# Reading nanobody mutations at a helix of dihydrofolate reductase

An arginine on a helix of bacterial dihydrofolate reductase marks this binding site, offering a long stalk to lean against and a charged tip for hydrogen bonds. The binder is a nanobody (VHH). Every structure and verdict here comes from computation rather than measurement.

Target sequence: MSEEREEVVLVAAAAENGTIGREGGLPWHLPSDLAHFKRLTKGHPMLMGRKTWESIGKRPLPKRPTVVVTRDASYEVPAGVGRAGGVPEAIALARGMGVGPVFVAGGEGIYRAALPLATRVELTRVHAEVEGDARFPLEALAEGWERVSCERHEPDERHAYAYSFERYTPRR

Starting nanobody: EVQLVESGGGQVETGGSLRLSCQASGSILDAVLVAWFRQRPGKEREFVATIMNEDGRTTYGSSVKGRFTISRDNAKSTVYLQMNSLKPEDTAVYYCYALEPRRNSWGQGTQVTVSS

Numbering runs sequentially along each chain, without an antibody scheme. Residues belong to the nanobody unless marked as the target's.

The arginine is target R95. In the starting model it meets Y97 and N104 of the CDR3 loop, along with framework residues F37 and R45. Earlier on the same helix, target P88 is surrounded by V32, L33, M52 and L99, while target E89 pairs with R57. Each mutant is made from, and compared with, the baseline: the best design so far.

## Y97R

Q: What happens when this CDR3 tyrosine becomes arginine?

A: The mutation is predicted to impair binding severely. Y97 lies against target R95 and hydrogen-bonds to it, whereas the mutant cannot be placed reliably on the target. Losing the ring and its hydroxyl probably matters, and a positive charge beside another arginine may add to the cost. The starting design remains the baseline.

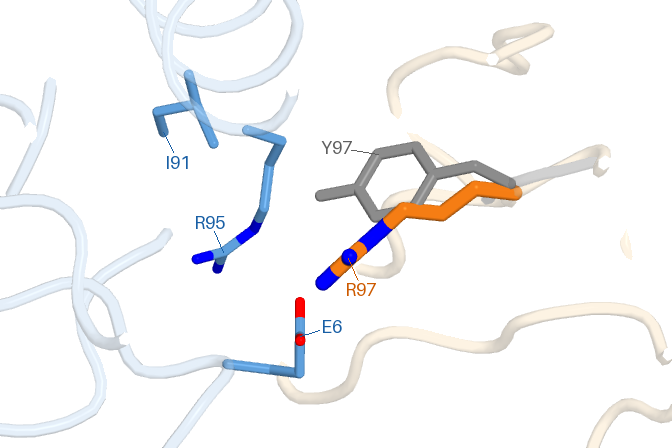
Y97R overlaid on the baseline pose, with the old side chain gray, the new one orange, and target E6, I91 and R95 blue. Each close-up shows one of several predicted models, with close polar atoms joined by dashes; a bond that most other predictions lack is treated as absent in the text.

## E100Y

Q: How does an aromatic ring fare in place of this CDR3 glutamate?

A: Predicted binding is essentially unchanged. Either side chain only grazes target L117, which suggests a peripheral position. V32 gains contact with target L117 and W106 with target R95, but with no clear benefit, and the mutation is dropped.

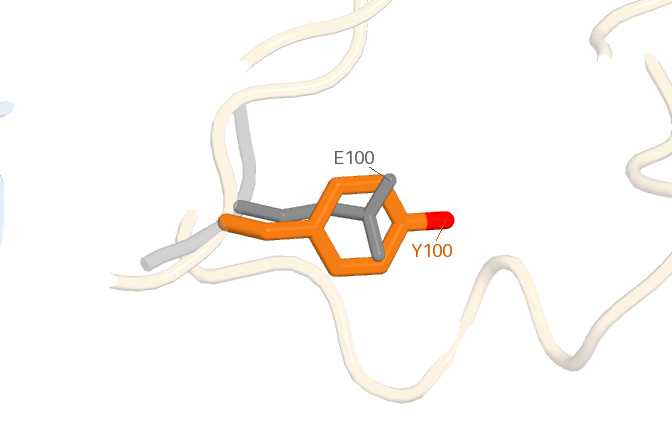
E100Y, with no target residue near enough to draw.

## L33F+Y97T+P101L

Q: What follows from phenylalanine in CDR1, combined with threonine and leucine in CDR3?

A: Together they are predicted to impair binding greatly. In the baseline, L33 covers target P88 and A92, Y97 holds target R95, and P101 skims target P116 and L117. The mutant has no dependable bound model and is discarded. Crowding at 33 or lost reach at 97 could contribute, but the effects cannot be separated.

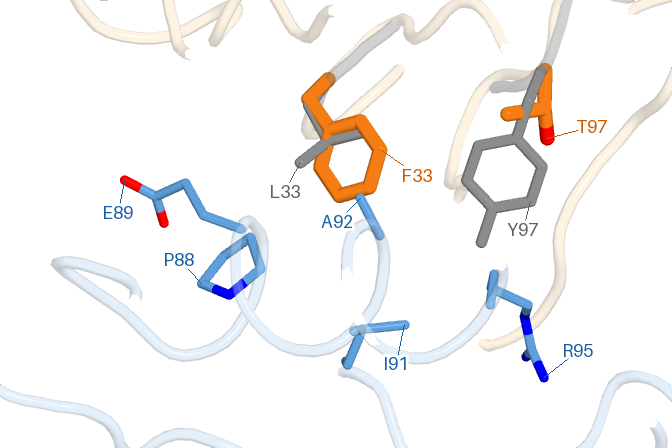
L33F and Y97T overlaid on the baseline pose near target P88, A92 and R95.

## L33R+R57P+L99G

Q: What is the effect of arginine in CDR1, proline in CDR2 and glycine in CDR3?

A: This set is predicted to impair binding sharply, so the baseline stands. It removes the leucines that meet target P88, I91 and A92, as well as the salt bridge from R57 to target E89. No convincing complex emerges, and any of these losses could be responsible.

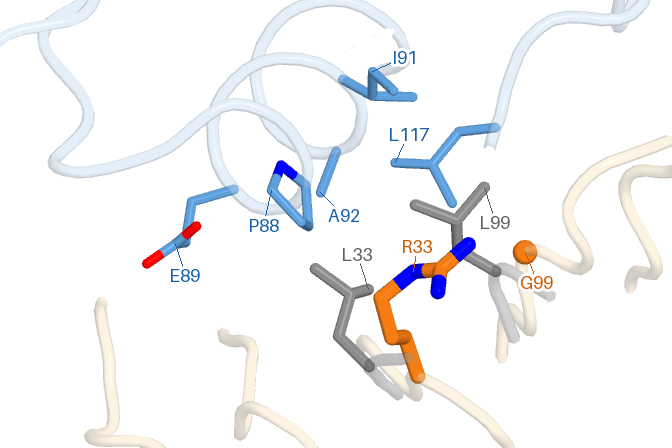
L33R and L99G overlaid on the baseline pose beside target P88, I91 and A92.

## V32I+L33T+R102W

Q: How do isoleucine and threonine in CDR1 combine with tryptophan in CDR3?

A: They are predicted to impair binding heavily and are not kept. Originally V32 and L33 rest against target P88, L33 also meets target A92, and R102 lies along target W145 and P170. The mutant's placement is uncertain. Short, polar threonine may cover the helix poorly, though this combination cannot isolate a cause.

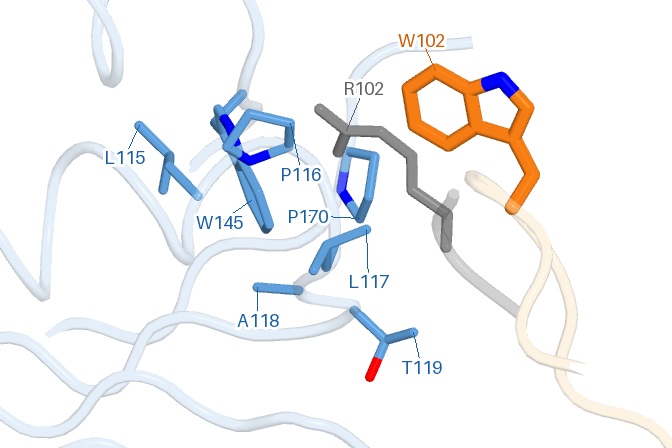
R102W overlaid on the baseline pose among target P116, W145 and P170.

## M52W

Q: What does exchanging this CDR2 methionine for tryptophan do?

A: The exchange is predicted to impair binding severely. Flexible M52 fits against target P88 and E89, while the tryptophan mutant finds no trustworthy pose. A rigid double ring is probably too bulky for that space. The baseline is unchanged.

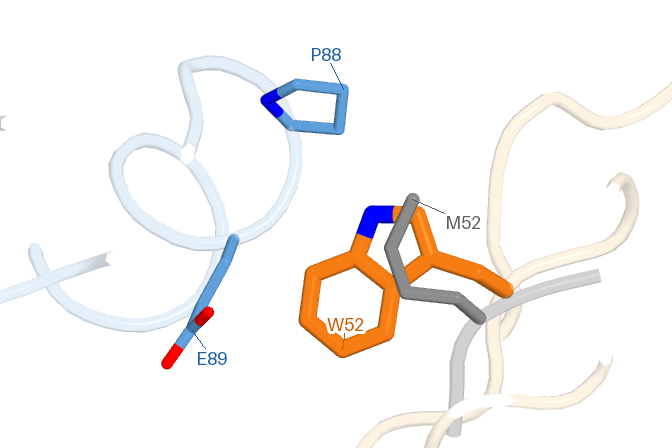
M52W beside target P88 and E89.

## M52H+R57H+N104H

Q: What if histidine takes over two CDR2 positions and one in CDR3?

A: The histidines are predicted to impair binding greatly, and none is retained. They replace M52's contact with target P88 and E89, R57's salt bridge, and N104's hydrogen bonds to target R95 and the backbone of target E6. No reliable arrangement takes their place. Histidine is mostly uncharged at neutral pH and may be a poor substitute at 57, but the other mutations could matter as much.

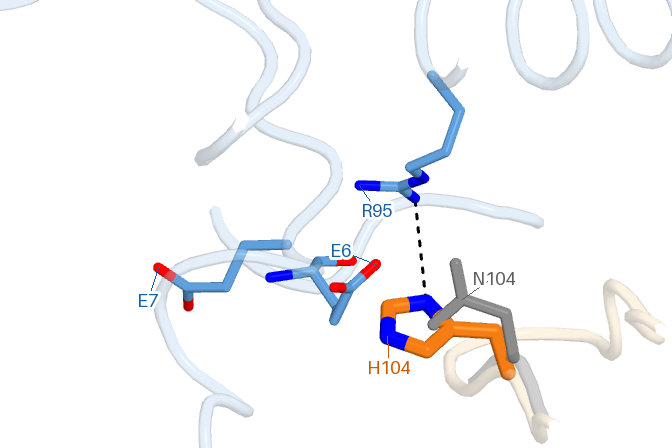
N104H with target E6, E7 and R95.

## Y97I+P101W+R102E

Q: How does CDR3 respond to isoleucine, tryptophan and a charge reversal?

A: This combination is predicted to impair binding strongly and is set aside. The original residues meet the target at R95, lightly at P116 and L117, and at W145 and P170, respectively. Where their replacements sit is unresolved. Losing the tyrosine ring, the proline's stiffness or the positive charge could each play a part.

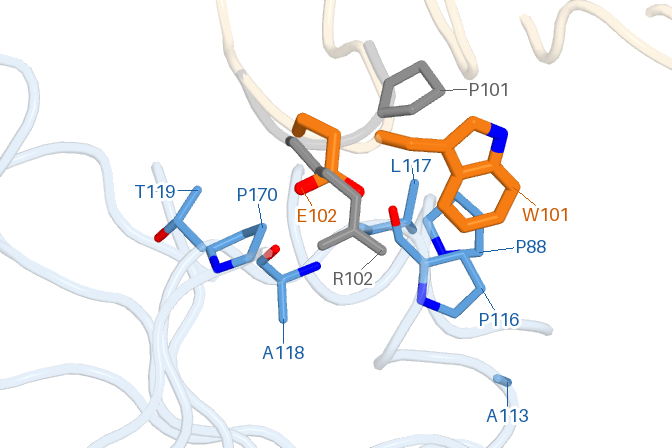
R102E and P101W overlaid on the baseline pose near target P116, L117 and P170.

## L99V

Q: What comes of shortening this CDR3 leucine to valine?

A: Although only one carbon is lost, the mutation is predicted to impair binding severely. L99 reaches the nonpolar side chains of target P88 and I91, and with valine the complex is no longer modelled with confidence. Valine branches nearer the backbone, so the position seems to depend on leucine's shape as well as its hydrophobicity. L99 stays.

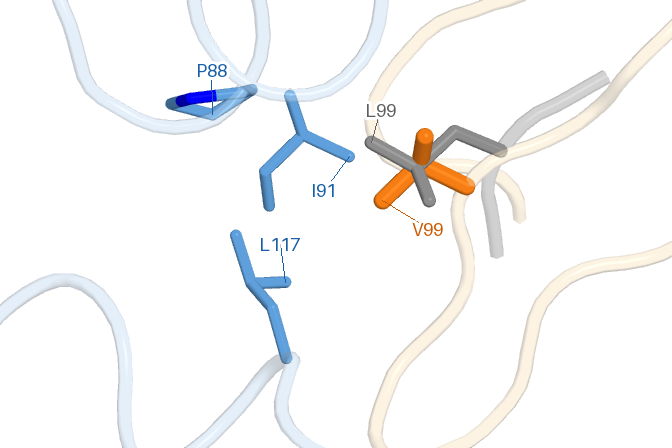
L99V with target P88, I91 and L117.

## T59I

Q: What happens when this CDR2 threonine becomes isoleucine?

A: The mutant is predicted to bind about as well as the baseline. T59 only brushes target E89 and L93, while I59 settles more fully against target E89. A nonpolar contact with a charged residue may be worth little, and the mutation is not carried forward.

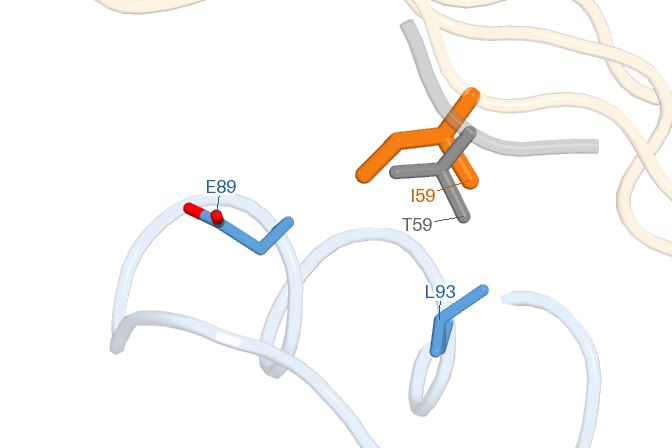
T59I next to target E89 and L93.

## Y97L

Q: How does leucine compare with tyrosine at this CDR3 position?

A: Leucine is predicted to impair binding greatly. It cannot reproduce the hydrogen bond to target R95, and the mutant lacks a credible bound pose. Arginine, threonine and isoleucine also appear here in poorly faring mutants, the last two alongside other mutations. Tyrosine's flat ring and polar tip seem to be what counts, and Y97 remains.

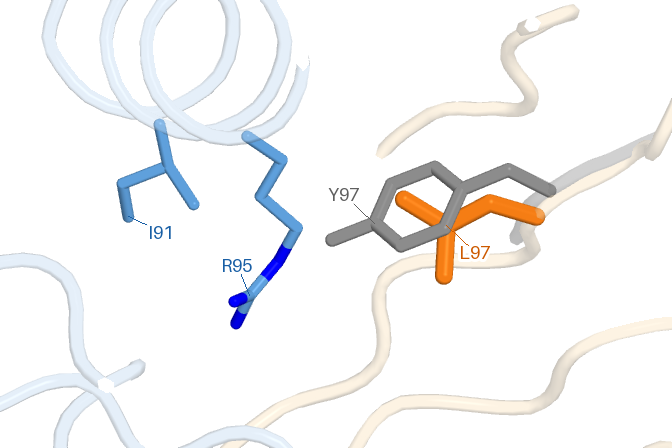
Y97L near target I91 and R95.

## R102W

Q: What does tryptophan at this CDR3 position do on its own?

A: It is predicted to impair binding by a large margin. W102 preserves the arginine's contacts with target W145 and P170, and adds both packing and a backbone-to-backbone hydrogen bond with target P116. W106 also gains contact with target R95. These contacts do not explain the result, though arginine's charge or flexibility may matter. R102 stays, and its loss alone could account for the outcome of V32I+L33T+R102W.

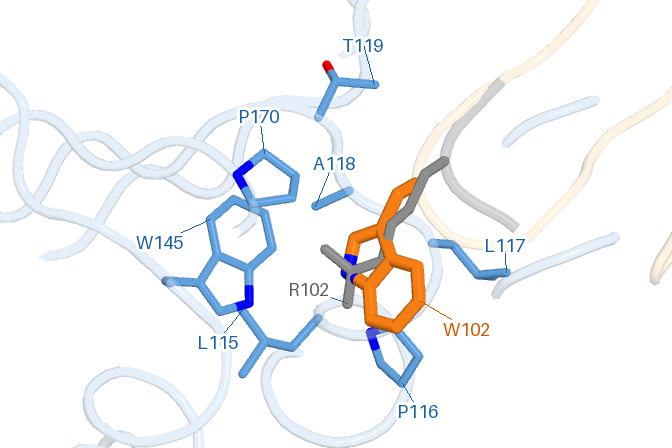
R102W among target P116, L117, W145 and P170.

## L33M

Q: How does methionine fare in place of this CDR1 leucine?

A: It is predicted to impair binding. M33 still meets target P88 and A92, but L99 loses contact with target I91. Leucine's particular shape may help organize the neighboring hydrophobic contacts, and the baseline keeps it.

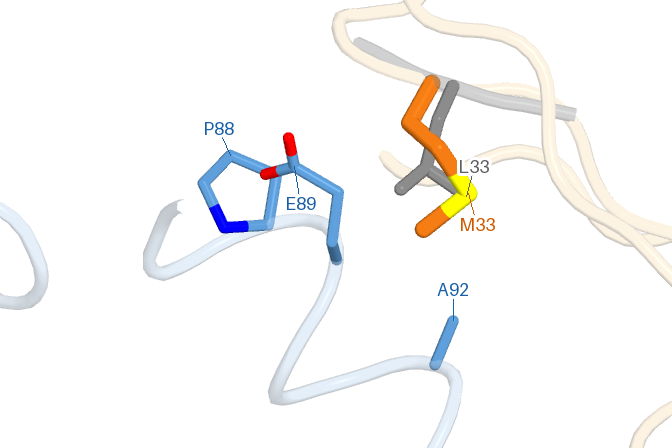
L33M with target P88, E89 and A92.

## M52L

Q: What results from replacing this CDR2 methionine with leucine?

A: The mutation is predicted to improve binding and enters the baseline. L52 touches target P88 and E89 as methionine does, while W106 loses its packing against target E6. The contacts show no obvious gain. Leucine may fill the space with less flexibility to give up than methionine, and without tryptophan's bulk.

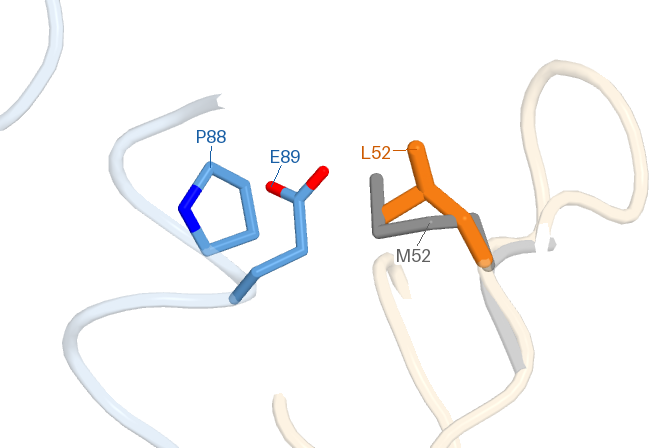
M52L beside target P88 and E89.

## D30R

Q: With L52 in place, what does reversing this CDR1 charge do?

A: The reversal is predicted to improve binding, so R30 joins L52 in the baseline. Neither aspartate nor arginine makes lasting contact with the target, although W106 again rests against target E6. Direct contacts leave the gain unexplained, and longer-range electrostatics or a shift in the loop are possibilities.

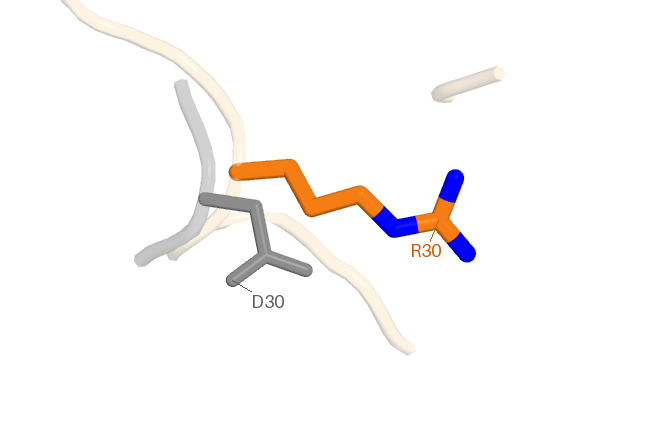
D30R, with no target residue close enough to show.

## R57Y

Q: What if this CDR2 arginine becomes tyrosine?

A: Tyrosine is predicted to impair binding sharply. In the baseline, R57 forms a salt bridge with target E89 despite lying near the like charge of target R71. The mutant has no well-defined placement, suggesting that the bridge outweighs any repulsion. R57 is retained.

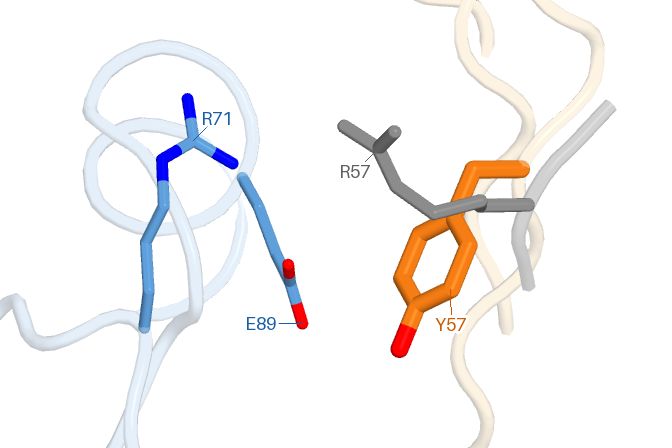
R57Y with target R71 and E89.

## L99Y

Q: What is the effect of tyrosine in place of this CDR3 leucine?

A: The mutation is predicted to impair binding severely and is rejected. Leucine's fit against target P88 and I91 gives way to an uncertain pose. Since smaller valine also fares badly, this spot appears to need a close match in size and shape.

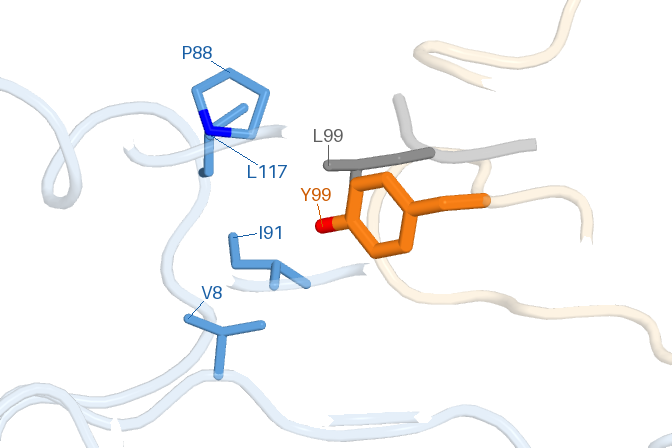
L99Y among target V8, P88, I91 and L117.

## A31I+E100L+N104S

Q: How does isoleucine in CDR1 combine with leucine and serine in CDR3?

A: Together they are predicted to improve binding, and all three enter the baseline. Position 31 still makes no persistent contact, and L100 grazes target L117 as the glutamate does. N104 hydrogen-bonds to target R95 and the backbone of target E6, whereas S104 bonds only to target E6. W106 loses its packing against that glutamate. Serine's compact hydroxyl or the removal of a negative charge may help, but no single mutation can be credited.

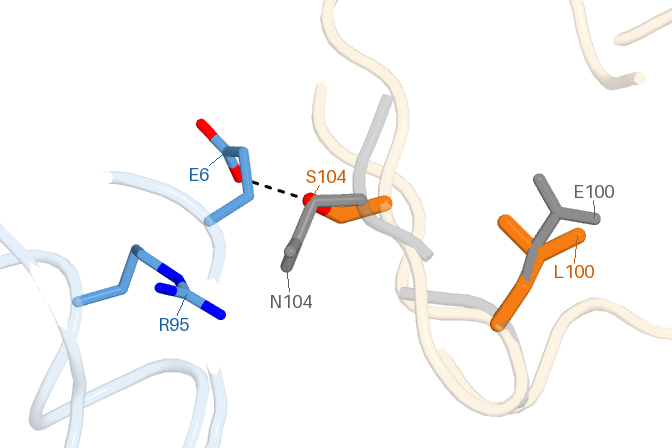
N104S and E100L with target E6 and R95.

## D30R+A31I+M52L+E100L+N104S

The best design overall carries these five mutations, which together are predicted to improve binding greatly over the start.

Final nanobody: EVQLVESGGGQVETGGSLRLSCQASGSILRIVLVAWFRQRPGKEREFVATILNEDGRTTYGSSVKGRFTISRDNAKSTVYLQMNSLKPEDTAVYYCYALLPRRSSWGQGTQVTVSS

Its interface is modelled with confidence and remains centered on the target helix that runs through P88 and R95.

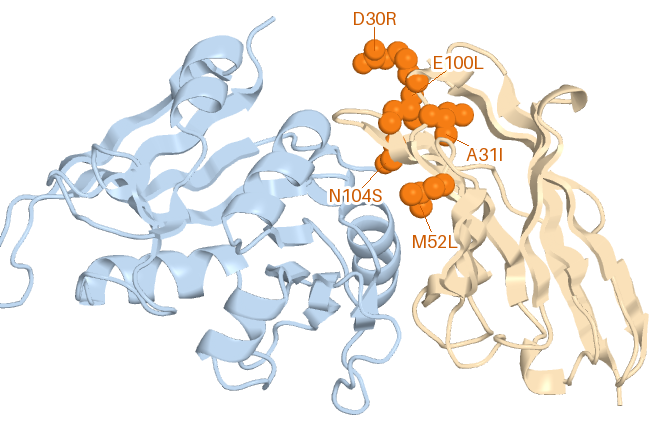
The final complex, with the target pale blue, the nanobody pale orange and the side chains that differ from the start as orange spheres.

## What this target wants from a binder

The predictions favor closely fitted hydrophobic cover for the helix. V32, L33 and L99 gather around target P88, with the leucines extending to target A92 and I91. Framework F37 and F47 supply aromatic surfaces over target A92, L93, R95 and G96. Leucine is the best residue tried at 33, 52 and 99.

Around this core, the models favor specific polar partners. R57 supplies a positive charge for target E89, and S104 and W106 hydrogen-bond to target E6, with W106 also leaning on target R95. R102 lies against target P116 and P170 and hydrogen-bonds to the backbone of target L117 and A118. Tyrosine is favored at 97 over every replacement tried, although it is not among the final model's contacts.

The predictions argue against large aromatics at 52, 99 or 102, a shorter side chain at 99, methionine at 33, and removing the charge at 57. They leave the most room for change at 30, 31, 59 and 100, where the starting side chains touch the target lightly or not at all.